Substitutions in an antibody Fv directed at a bacterial thioredoxin

The target is a thiol-disulfide isomerase/thioredoxin from Oxalobacteraceae, and the sequence used may be one domain of the protein. The binder is an antibody Fv. All structures and effects on binding described here are model predictions, with no laboratory measurement behind them.

Target sequence: MPVLIIDNENRPQLAQILAEDGWVVACLCAAWCGSCREYQTSFTALAHRHPDTRFVWIDIEDQADLMDDLDVDNFPTLLIQRGQIVTFLGPVELDLRLAERIFLAQHTKNPAELAADAFSTAERRKWQSNGNLVLRLQNSASKMSAE

Starting design: VH: EVQLVQSGPELKKPGASVKVSCKASGYTFTENKINWVRQAPGQGLEWMGWIQTSNSKTTYADDFKGRFVFSLDTSVSTAYLQISSLKAEDTAVYYCERRREDNNWGQGTLVTVSS VL: DIQVTQSPSSLSASVGDRVTITCITSTDKKDELNWYQQKPGKVPKLLISGASILEPGVPSRFSGSGSGTDFTLTISSLQPEDVATYYCLQISLRSSTFGQGTKVEIK

Here is the predicted structure of the unmutated complex.
């Protein structure tokens, strides 16, 4: 599958995947970031190797209403989520092989293991409140509907 | 083709106000920040801050908090820099700048403050 | 705010010389470091993004290197058209900071 570049028209597609307890791998970047542009080839290759998972590209400045309060210090940053559980959130200085190792370390766990890991440390608990795309998509949709 | 076209040069007296415009074309205006950069005569570049065009949020560098105000009119794809209580040291070229996959600069606007 | 120290403030070199300009940043966070060229009376032009990525149309004699807090712009063989002031820029989500600039002249 091609990488889905998130915009205001396709956010419902991302929300649907997560509502169905699906896997999402997001690369968080900004258009001015040269390191991100260089990484894009590796991320696309990773997406082709794992067609059962949705790989998305989020420019956090273009999607500021969705992402602007997430504390991301470095680009590129990888966010991996299954359904309502954020399984990884962190900066990546990666070739394809290291990113794939991180993904498979999450993807091979069962739901009980994922849930246990998600709440195992203070950092991982912060991922659930701060990085959770389900919550962020819901909050963004609420603001648009209130008009 | 992306273009940033700024308003013409301004000659002002100390204490007056000035508003510099930066009209964007060739892209979707609400997708980016617009940066403002100052260059006094014979001096280096100074980042003044940015305005997020999707929501009007601003950030100002420390030296530019106060008399410098960024604003937008999205209906005409234009960003503004307003400087109040002008001082002689505000004499400079003011640039607007866009950063994406490419990098785009306005042509600069000379503001001269002279008694 | 992040501080950026650029050196030297000026230099004079002969055509064909290797020229090196440095920027040191106040934080080792992985931020983007860009290099700009500004010729007299012109707007700045982006040369290098991401510390080392040469922008399209920029001659191959320009290169960038460095990581962490120490960054270098190199002109491998100075040409007459390279007379300009060079700036580094550190970019983060929340702010940007230019170095003080380096004026390059031909002697």
């Amino acid at each position: 599958m091609p990488v889905l570049i998130i915009d205001n028209e396709n956010r419902p597609q991302l929300a649907q995947i997560l509502a169905e307890d699906g896997w999402v791998v997001a690369c968080l970047c900004a258009a001015w970031c040269g390191s991100c542009r260089e990484y894009q080839t590796s991320f696309t290759a990773l997406a082709h190797r794992h067609p059962d998972t949705r790989f998305v590209w989020i420019d956090i400045e273009d999607q500021a209403d969705l992402m602007d309060d997430l504390d991301v210090d470095n680009f590129p940053t990888l966010l991996i989520q299954r359904g309502q559980i954020v399984t990884f959130l962190g900066p990546v200085e990666l070739d394809l092989r290291l990113a794939e190792r991180i993904f498979l370390a999450q993807h091979t766990k069962n739901p009980a293991e994922l849930a246990a890991d998600a709440f195992s440390t203070a950092e991982r608990r912060k991922w659930q409140s701060n990085g959770n795309l389900v919550l962020r998509l819901q909050n963004s949709a609420s603001k648009m509907s209130a008009e | 083709e992306v273009q940033l076209v700024q308003s013409g040069p301004e000659l002002k007296k100390p204490g007056a106000s000035v508003k510099v415009s930066c009209k964007a074309s060739g892209y979707t205006f609400t997708e980016n920040k617009i940066n403002w950069v100052r260059q006094a005569p014979g001096q280096g570049l100074e980042w003044m801050g940015w305005i997020q065009t999707s929501n009007s949020k601003t950030t100002y560098a420390d030296d530019f908090k106060g008399r410098f105000v960024f604003s937008l009119d999205t209906s005409v794809s234009t960003a503004y820099l307003q400087i109040s209580s002008l001082k002689a040291e505000d004499t400079a070229v003011y640039y607007c700048e866009r950063r994406r996959e490419d990098n785009n600069w306005g042509q600069g606007t000379l503001v001269t403050v002279s008694s | 705010d992040i501080q950026v120290t650029q050196s030297p403030s000026s230099l004079s070199a002969s055509v064909g010389d290797r020229v090196t300009i440095t920027c040191i940043t106040s934080t080792d966070k992985k931020d983007e470091l860009n290099w700009y060229q500004q010729k007299p009376g012109k707007v700045p032009k982006l040369l290098i993004s991401g510390a080392s990525i040469l922008e399209p149309g920029v001659p191959s004699r320009f290169s960038g290197s460095g990581s962490g807090t120490d960054f270098t712009l190199t002109i491998s063989s100075l040409q007459p058209e390279d007379v300009a002031t060079y700036y580094c820029l550190q970019i983060s989500l929340r702010s940007s900071t230019f170095g003080q600039g380096t004026k390059v002249e031909i002697k």

The site on the target includes a stretch from A31 to E38, running from a loop into a helix and containing W32 and R37. Beside it lies an acidic region from D59 to F75, made of strand, helix and loops. Numbering runs sequentially along each chain and follows no antibody scheme. Binder residues are marked heavy-chain or light-chain. Each candidate is made from, and compared with, the working design, meaning the best one so far.

1. The light-chain K30I + R94D variant is predicted to lose affinity for the target. In the starting design, light-chain K30 in CDR-L1 lies against target N74 and forms a backbone hydrogen bond to it, while light-chain R94 in CDR-L3 makes a salt bridge with target D71. The candidate cannot be placed reliably on the target, so its contacts are unknown. An aspartate facing D71 would turn attraction into repulsion, a plausible cause, although the two substitutions are not separated. The starting design stays.

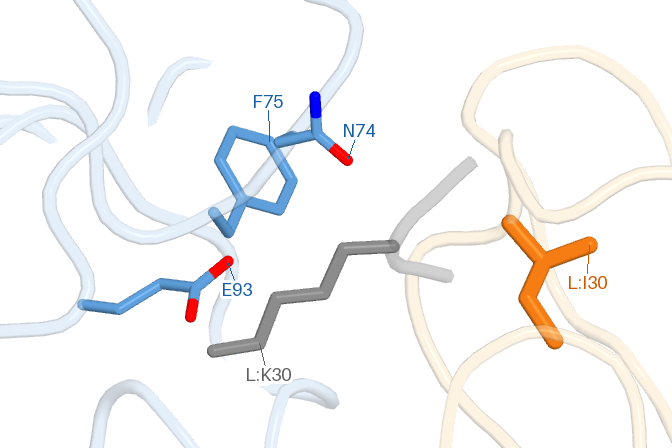
Light-chain K30I, laid onto the earlier design's pose near target N74 and F75, with the old side chain gray, the new one orange and target residues blue. Throughout, dashed lines are the polar contacts of just the one model drawn; some don't hold up in repeat predictions, and the text doesn't count them.

2. With light-chain K29R + E32T, the candidate and the working design are expected to bind about equally. Both positions are in CDR-L1. The arginine stays against target D73 but trades the lysine's salt bridge for a hydrogen bond to the backbone. The threonine keeps the glutamate's contact with target W32, while giving up target C33 and a hydrogen bond to target S35. Light-chain K30 also loses its bond to target N74. These losses do not explain the even result, and neither substitution is kept.

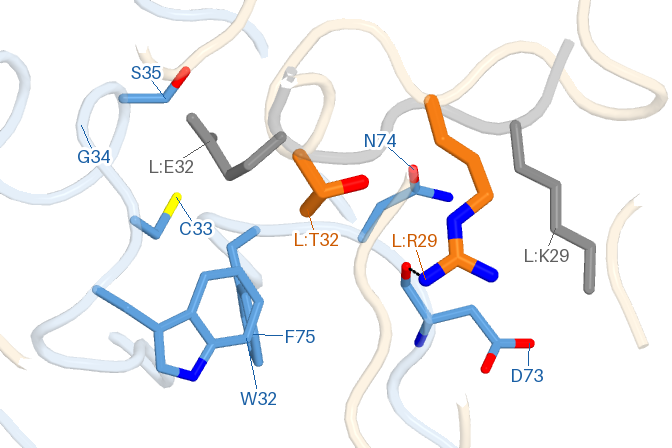
Light-chain K29R + E32T, with target W32, C33, S35 and D73.

3. Heavy-chain R100N + light-chain E55S is predicted to weaken binding greatly. Heavy-chain R100 in CDR-H3 rests on target A31 and forms salt bridges with target D59 and D62, whereas light-chain E55 in CDR-L2 only grazes target R37. No dependable complex emerges for the candidate. Asparagine is short and neutral, so losing the arginine's reach and charge is the likelier cause. The working design is unchanged.

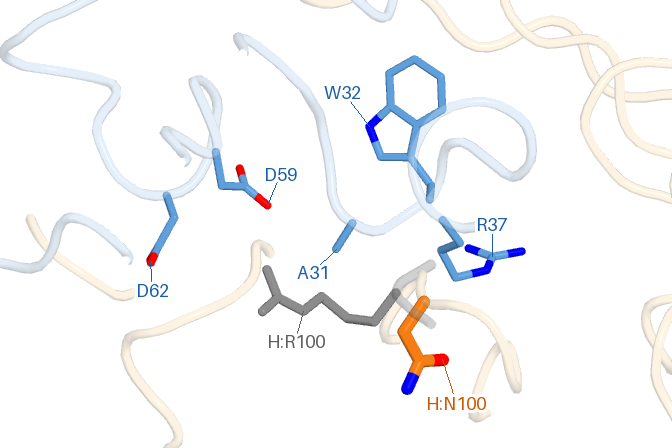
Heavy-chain R100N, with target A31, D59 and D62.

4. For light-chain D31I + L93I, predicted binding goes up. The aspartate in CDR-L1 hardly reaches target D73 and N74, but isoleucine settles against both and against target W32 and F75. In CDR-L3, the other new isoleucine keeps the leucine's contacts with target I60 and F75 and adds target V72. The pair probably helps by covering nonpolar surface and removing a negative charge near D73. This candidate becomes the working design.

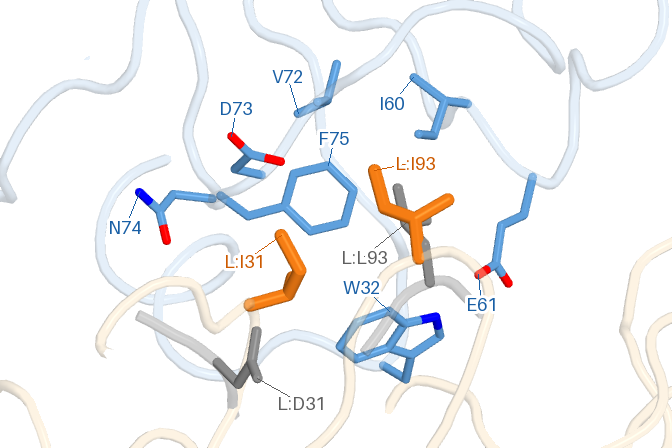
Light-chain D31I + L93I, with target W32, I60, V72, D73, N74 and F75.

5. After heavy-chain R100V + light-chain I93W, the computed affinity is much lower. In the working design, heavy-chain R100 contacts target A31 and pairs with target D62, and light-chain I93 sits among target I60, V72 and F75. The model finds no trustworthy arrangement for the candidate. Valine cannot form the salt bridge, and tryptophan may be too large for the space that isoleucine fills. Either could be responsible, and both are discarded.

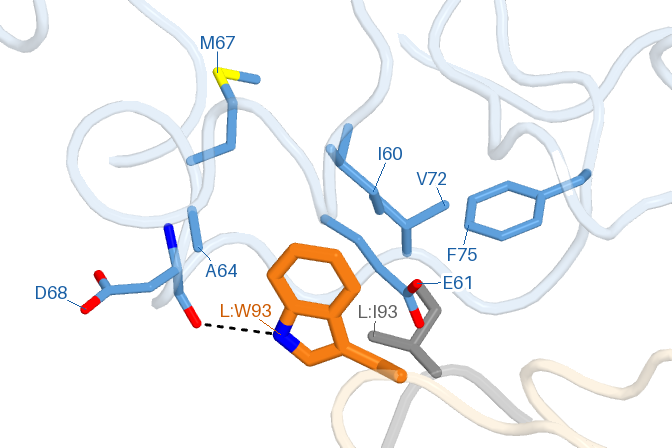
Light-chain I93W, with target I60, V72 and F75.

6. The modelled effect of light-chain I31Y + E55Q on binding is roughly neutral. Tyrosine touches only target D73, where isoleucine also meets target W32, N74 and F75. Glutamine gives up the salt bridge that light-chain E55 makes with target R37 in the working design. Elsewhere, heavy-chain E101 gains a hydrogen bond between its backbone and that of target A31. This may offset some of the loss, but the contacts do not fully account for the result. The working design stands.

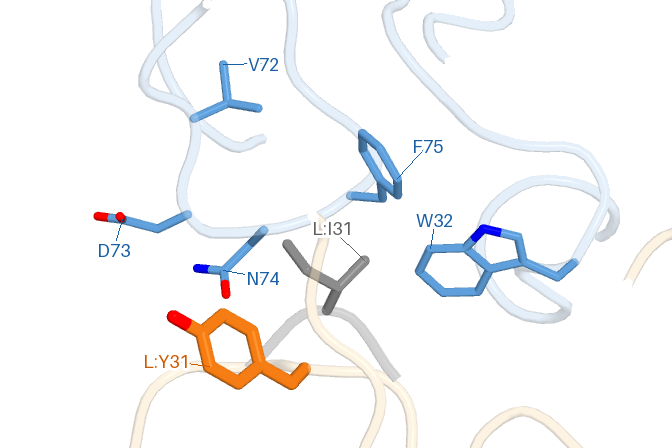
Light-chain I31Y, with target W32, D73, N74 and F75.

7. The variant with heavy-chain N32G + light-chain K30P + E55Q + S92T is predicted to gain affinity. In CDR-H1, the asparagine has no lasting contact with the target, whereas glycine makes a backbone hydrogen bond to target D62. Heavy-chain E31 now lies against D62 too, despite their like charges, and heavy-chain Q52 meets target A64. On the light chain, proline loses the backbone bond to target N74, glutamine loses the salt bridge to target R37, and threonine only brushes target W32, as serine does. Glycine may let its loop approach more closely, but no single substitution can be credited. All four enter the working design.

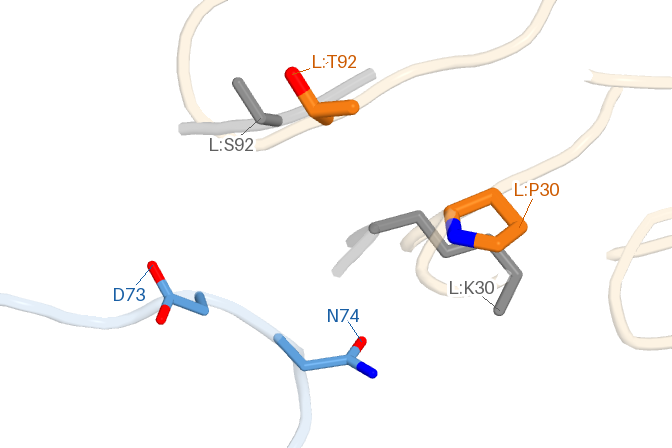
Light-chain K30P + S92T, with target D73 and N74.

8. Set against the working design, light-chain I31L + T92I is expected to bind more weakly. Leucine meets the same target residues as isoleucine: W32, N74 and F75. In CDR-L3, the new isoleucine loses the threonine's faint contact with target W32, while light-chain R94 gains a hydrogen bond to the backbone of target D68. These small shifts offer no clear explanation, though side-chain shape may matter. The candidate is dropped.

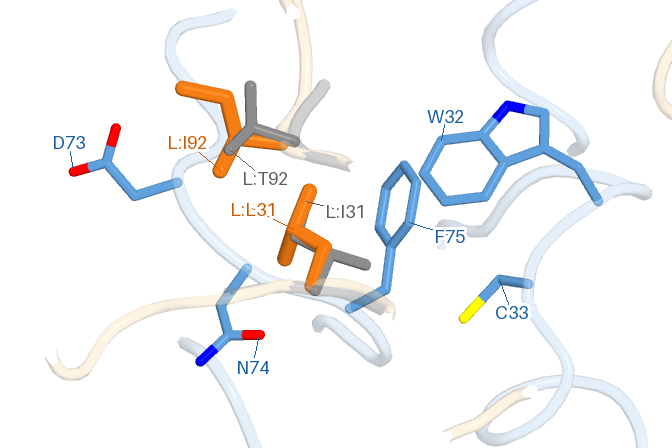
Light-chain I31L + T92I, with target W32, N74 and F75.

9. Heavy-chain R99D + light-chain E32G + G50D + I93M is predicted to weaken binding severely. Beforehand, heavy-chain R99 in CDR-H3 leans on target W32, and light-chain E32 contacts target W32 and C33 and bonds to the backbone of target G34. Light-chain G50 in CDR-L2 skims target S35, and light-chain I93 meets target V72, D73 and F75. The candidate's position on the target is uncertain. It strips side chains from around W32 and brings two aspartates toward a largely acidic site, so several causes are possible. None of the four is kept.

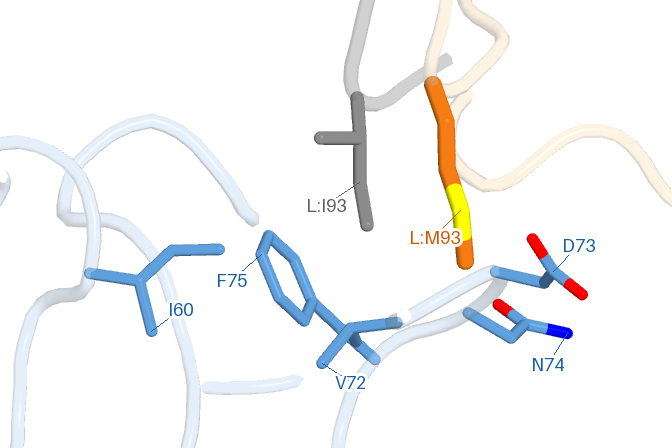
Light-chain I93M, laid onto the earlier design's pose, with target V72, D73 and F75.

10. With heavy-chain S54L + light-chain S49Q, modelled binding rises. In CDR-H2, serine scarcely reaches target E61 and A64, while leucine rests on target A64 and D65. At the light-chain framework position, serine by now only grazes target G34, but glutamine forms hydrogen bonds to target R37 and the backbone of target W32. Both longer side chains appear to span gaps, which may outweigh the loss of close contact between heavy-chain K57 and target D68, and between heavy-chain R99 and target W32. The pair joins the working design.

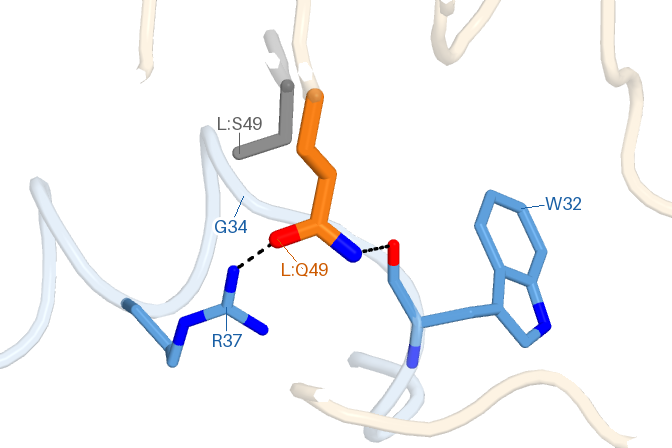
Light-chain S49Q, with target W32, G34 and R37.

11. After light-chain I31G + T92I, the predicted affinity is lower. Glycine gives up the isoleucine's contacts with target W32 and F75 and retains only a trace of the one with target N74. At light-chain position 92, either side chain just brushes target W32. Heavy-chain K57 gains a salt bridge with target D69, evidently without making up the difference. Lost packing may contribute, but T92I is also present in candidate 8 and could share the blame. The working design is retained.

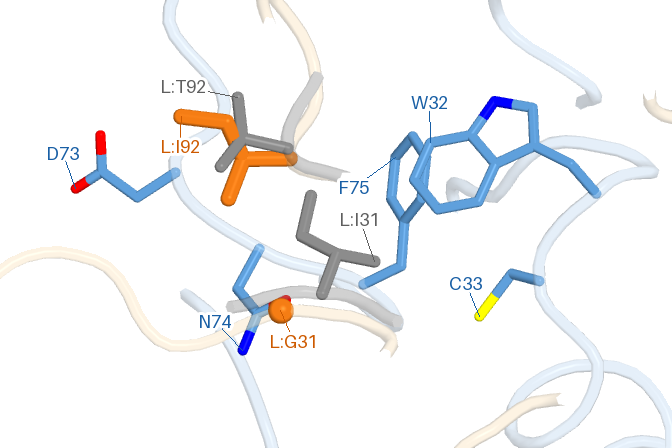
Light-chain I31G + T92I, with target W32, N74 and F75.

12. The computed effect of heavy-chain G32A + K57A + R100E + light-chain P30V on binding is strongly detrimental. In the working design, heavy-chain G32 and R100 both engage target D62, heavy-chain K57 in CDR-H2 pairs with target D68, and light-chain P30 lightly touches target N74. The model cannot settle on a complex for the candidate. Two salt bridges lose their positive partners, and a glutamate would face D62, so charge is a likely cause. These substitutions are set aside.

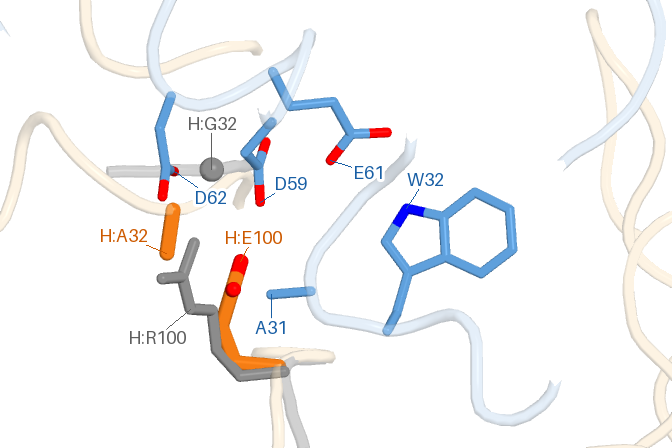
Heavy-chain G32A + R100E, laid onto the earlier design's pose, with target A31, D59 and D62.

13. The heavy-chain Q52Y + E101W variant is predicted to lose much of its affinity. In CDR-H2, tyrosine lies against target E61, where glutamine only skirts E61 and A64. In CDR-H3, the glutamate rests on target R37, while tryptophan instead makes backbone hydrogen bonds with target A31 and R37. Heavy-chain L54 loses contact with target A64. The new contacts do not explain so large a decline; the bulky rings may disturb the fit, and the negative charge beside R37 is gone. The working design remains.

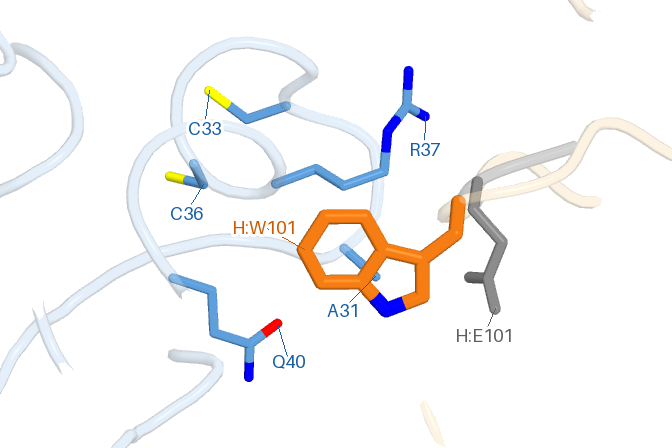
Heavy-chain E101W, with target A31 and R37.

14. Compared with the working design, heavy-chain Q52N + light-chain I31L is expected to bind less tightly. Asparagine replaces the glutamine's glancing contacts with a hydrogen bond to the backbone of target E61, and leucine again meets target W32, N74 and F75. Nothing in these contacts explains the loss. I31L also appears in candidate 8, which suggests that leucine fits less well than isoleucine, though it is never tested alone. Neither substitution is kept.

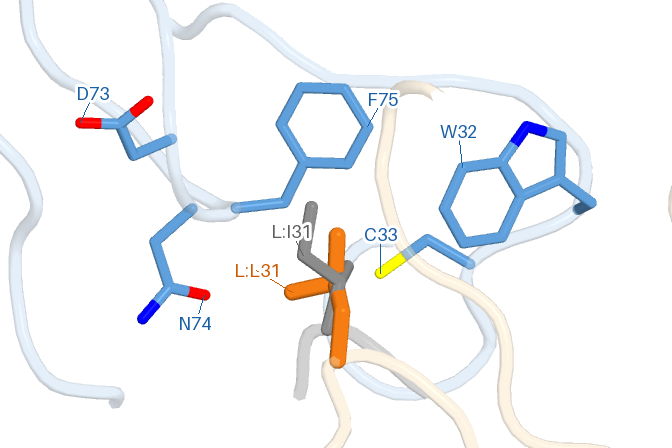
Light-chain I31L, with target W32, N74 and F75.

The best design overall is candidate 10. It carries heavy-chain N32G + S54L and light-chain K30P + D31I + S49Q + E55Q + S92T + L93I. Its interface is modelled with confidence, and it is predicted to bind far better than the starting design.

Final design: VH: EVQLVQSGPELKKPGASVKVSCKASGYTFTEGKINWVRQAPGQGLEWMGWIQTLNSKTTYADDFKGRFVFSLDTSVSTAYLQISSLKAEDTAVYYCERRREDNNWGQGTLVTVSS VL: DIQVTQSPSSLSASVGDRVTITCITSTDKPIELNWYQQKPGKVPKLLIQGASILQPGVPSRFSGSGSGTDFTLTISSLQPEDVATYYCLQITIRSSTFGQGTKVEIK

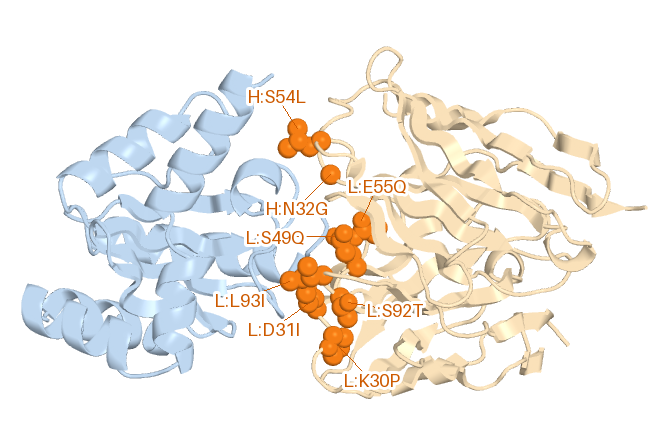
The final complex, with the target pale blue, the binder pale orange and side chains that differ from the start as orange spheres.

For this target, the predictions favor positive side chains facing the acidic region: heavy-chain R100 at target D62, heavy-chain K33 at target E61, heavy-chain K57 at target D68, and light-chain R94 at target D71 and D73. They favor isoleucine at light-chain positions 31, 91 and 93 over the patch formed by target W32, V72 and F75. Around target W32 to R37, the preferred design uses the long polar side chains of light-chain E32 and Q49 and heavy-chain E101, although a threonine at light-chain 32 is tolerated in one pairing. Glycine at heavy-chain 32 and leucine at heavy-chain 54 extend the contact along target D62 to D65.

The predictions argue against replacing heavy-chain R100, since every candidate that does so fares far worse. They also disfavor new acidic residues facing the target's aspartates, tryptophan at light-chain 93 or heavy-chain 101, leucine or glycine at light-chain 31, and isoleucine at light-chain 92. Every candidate combines substitutions, so these preferences for individual positions remain inferences.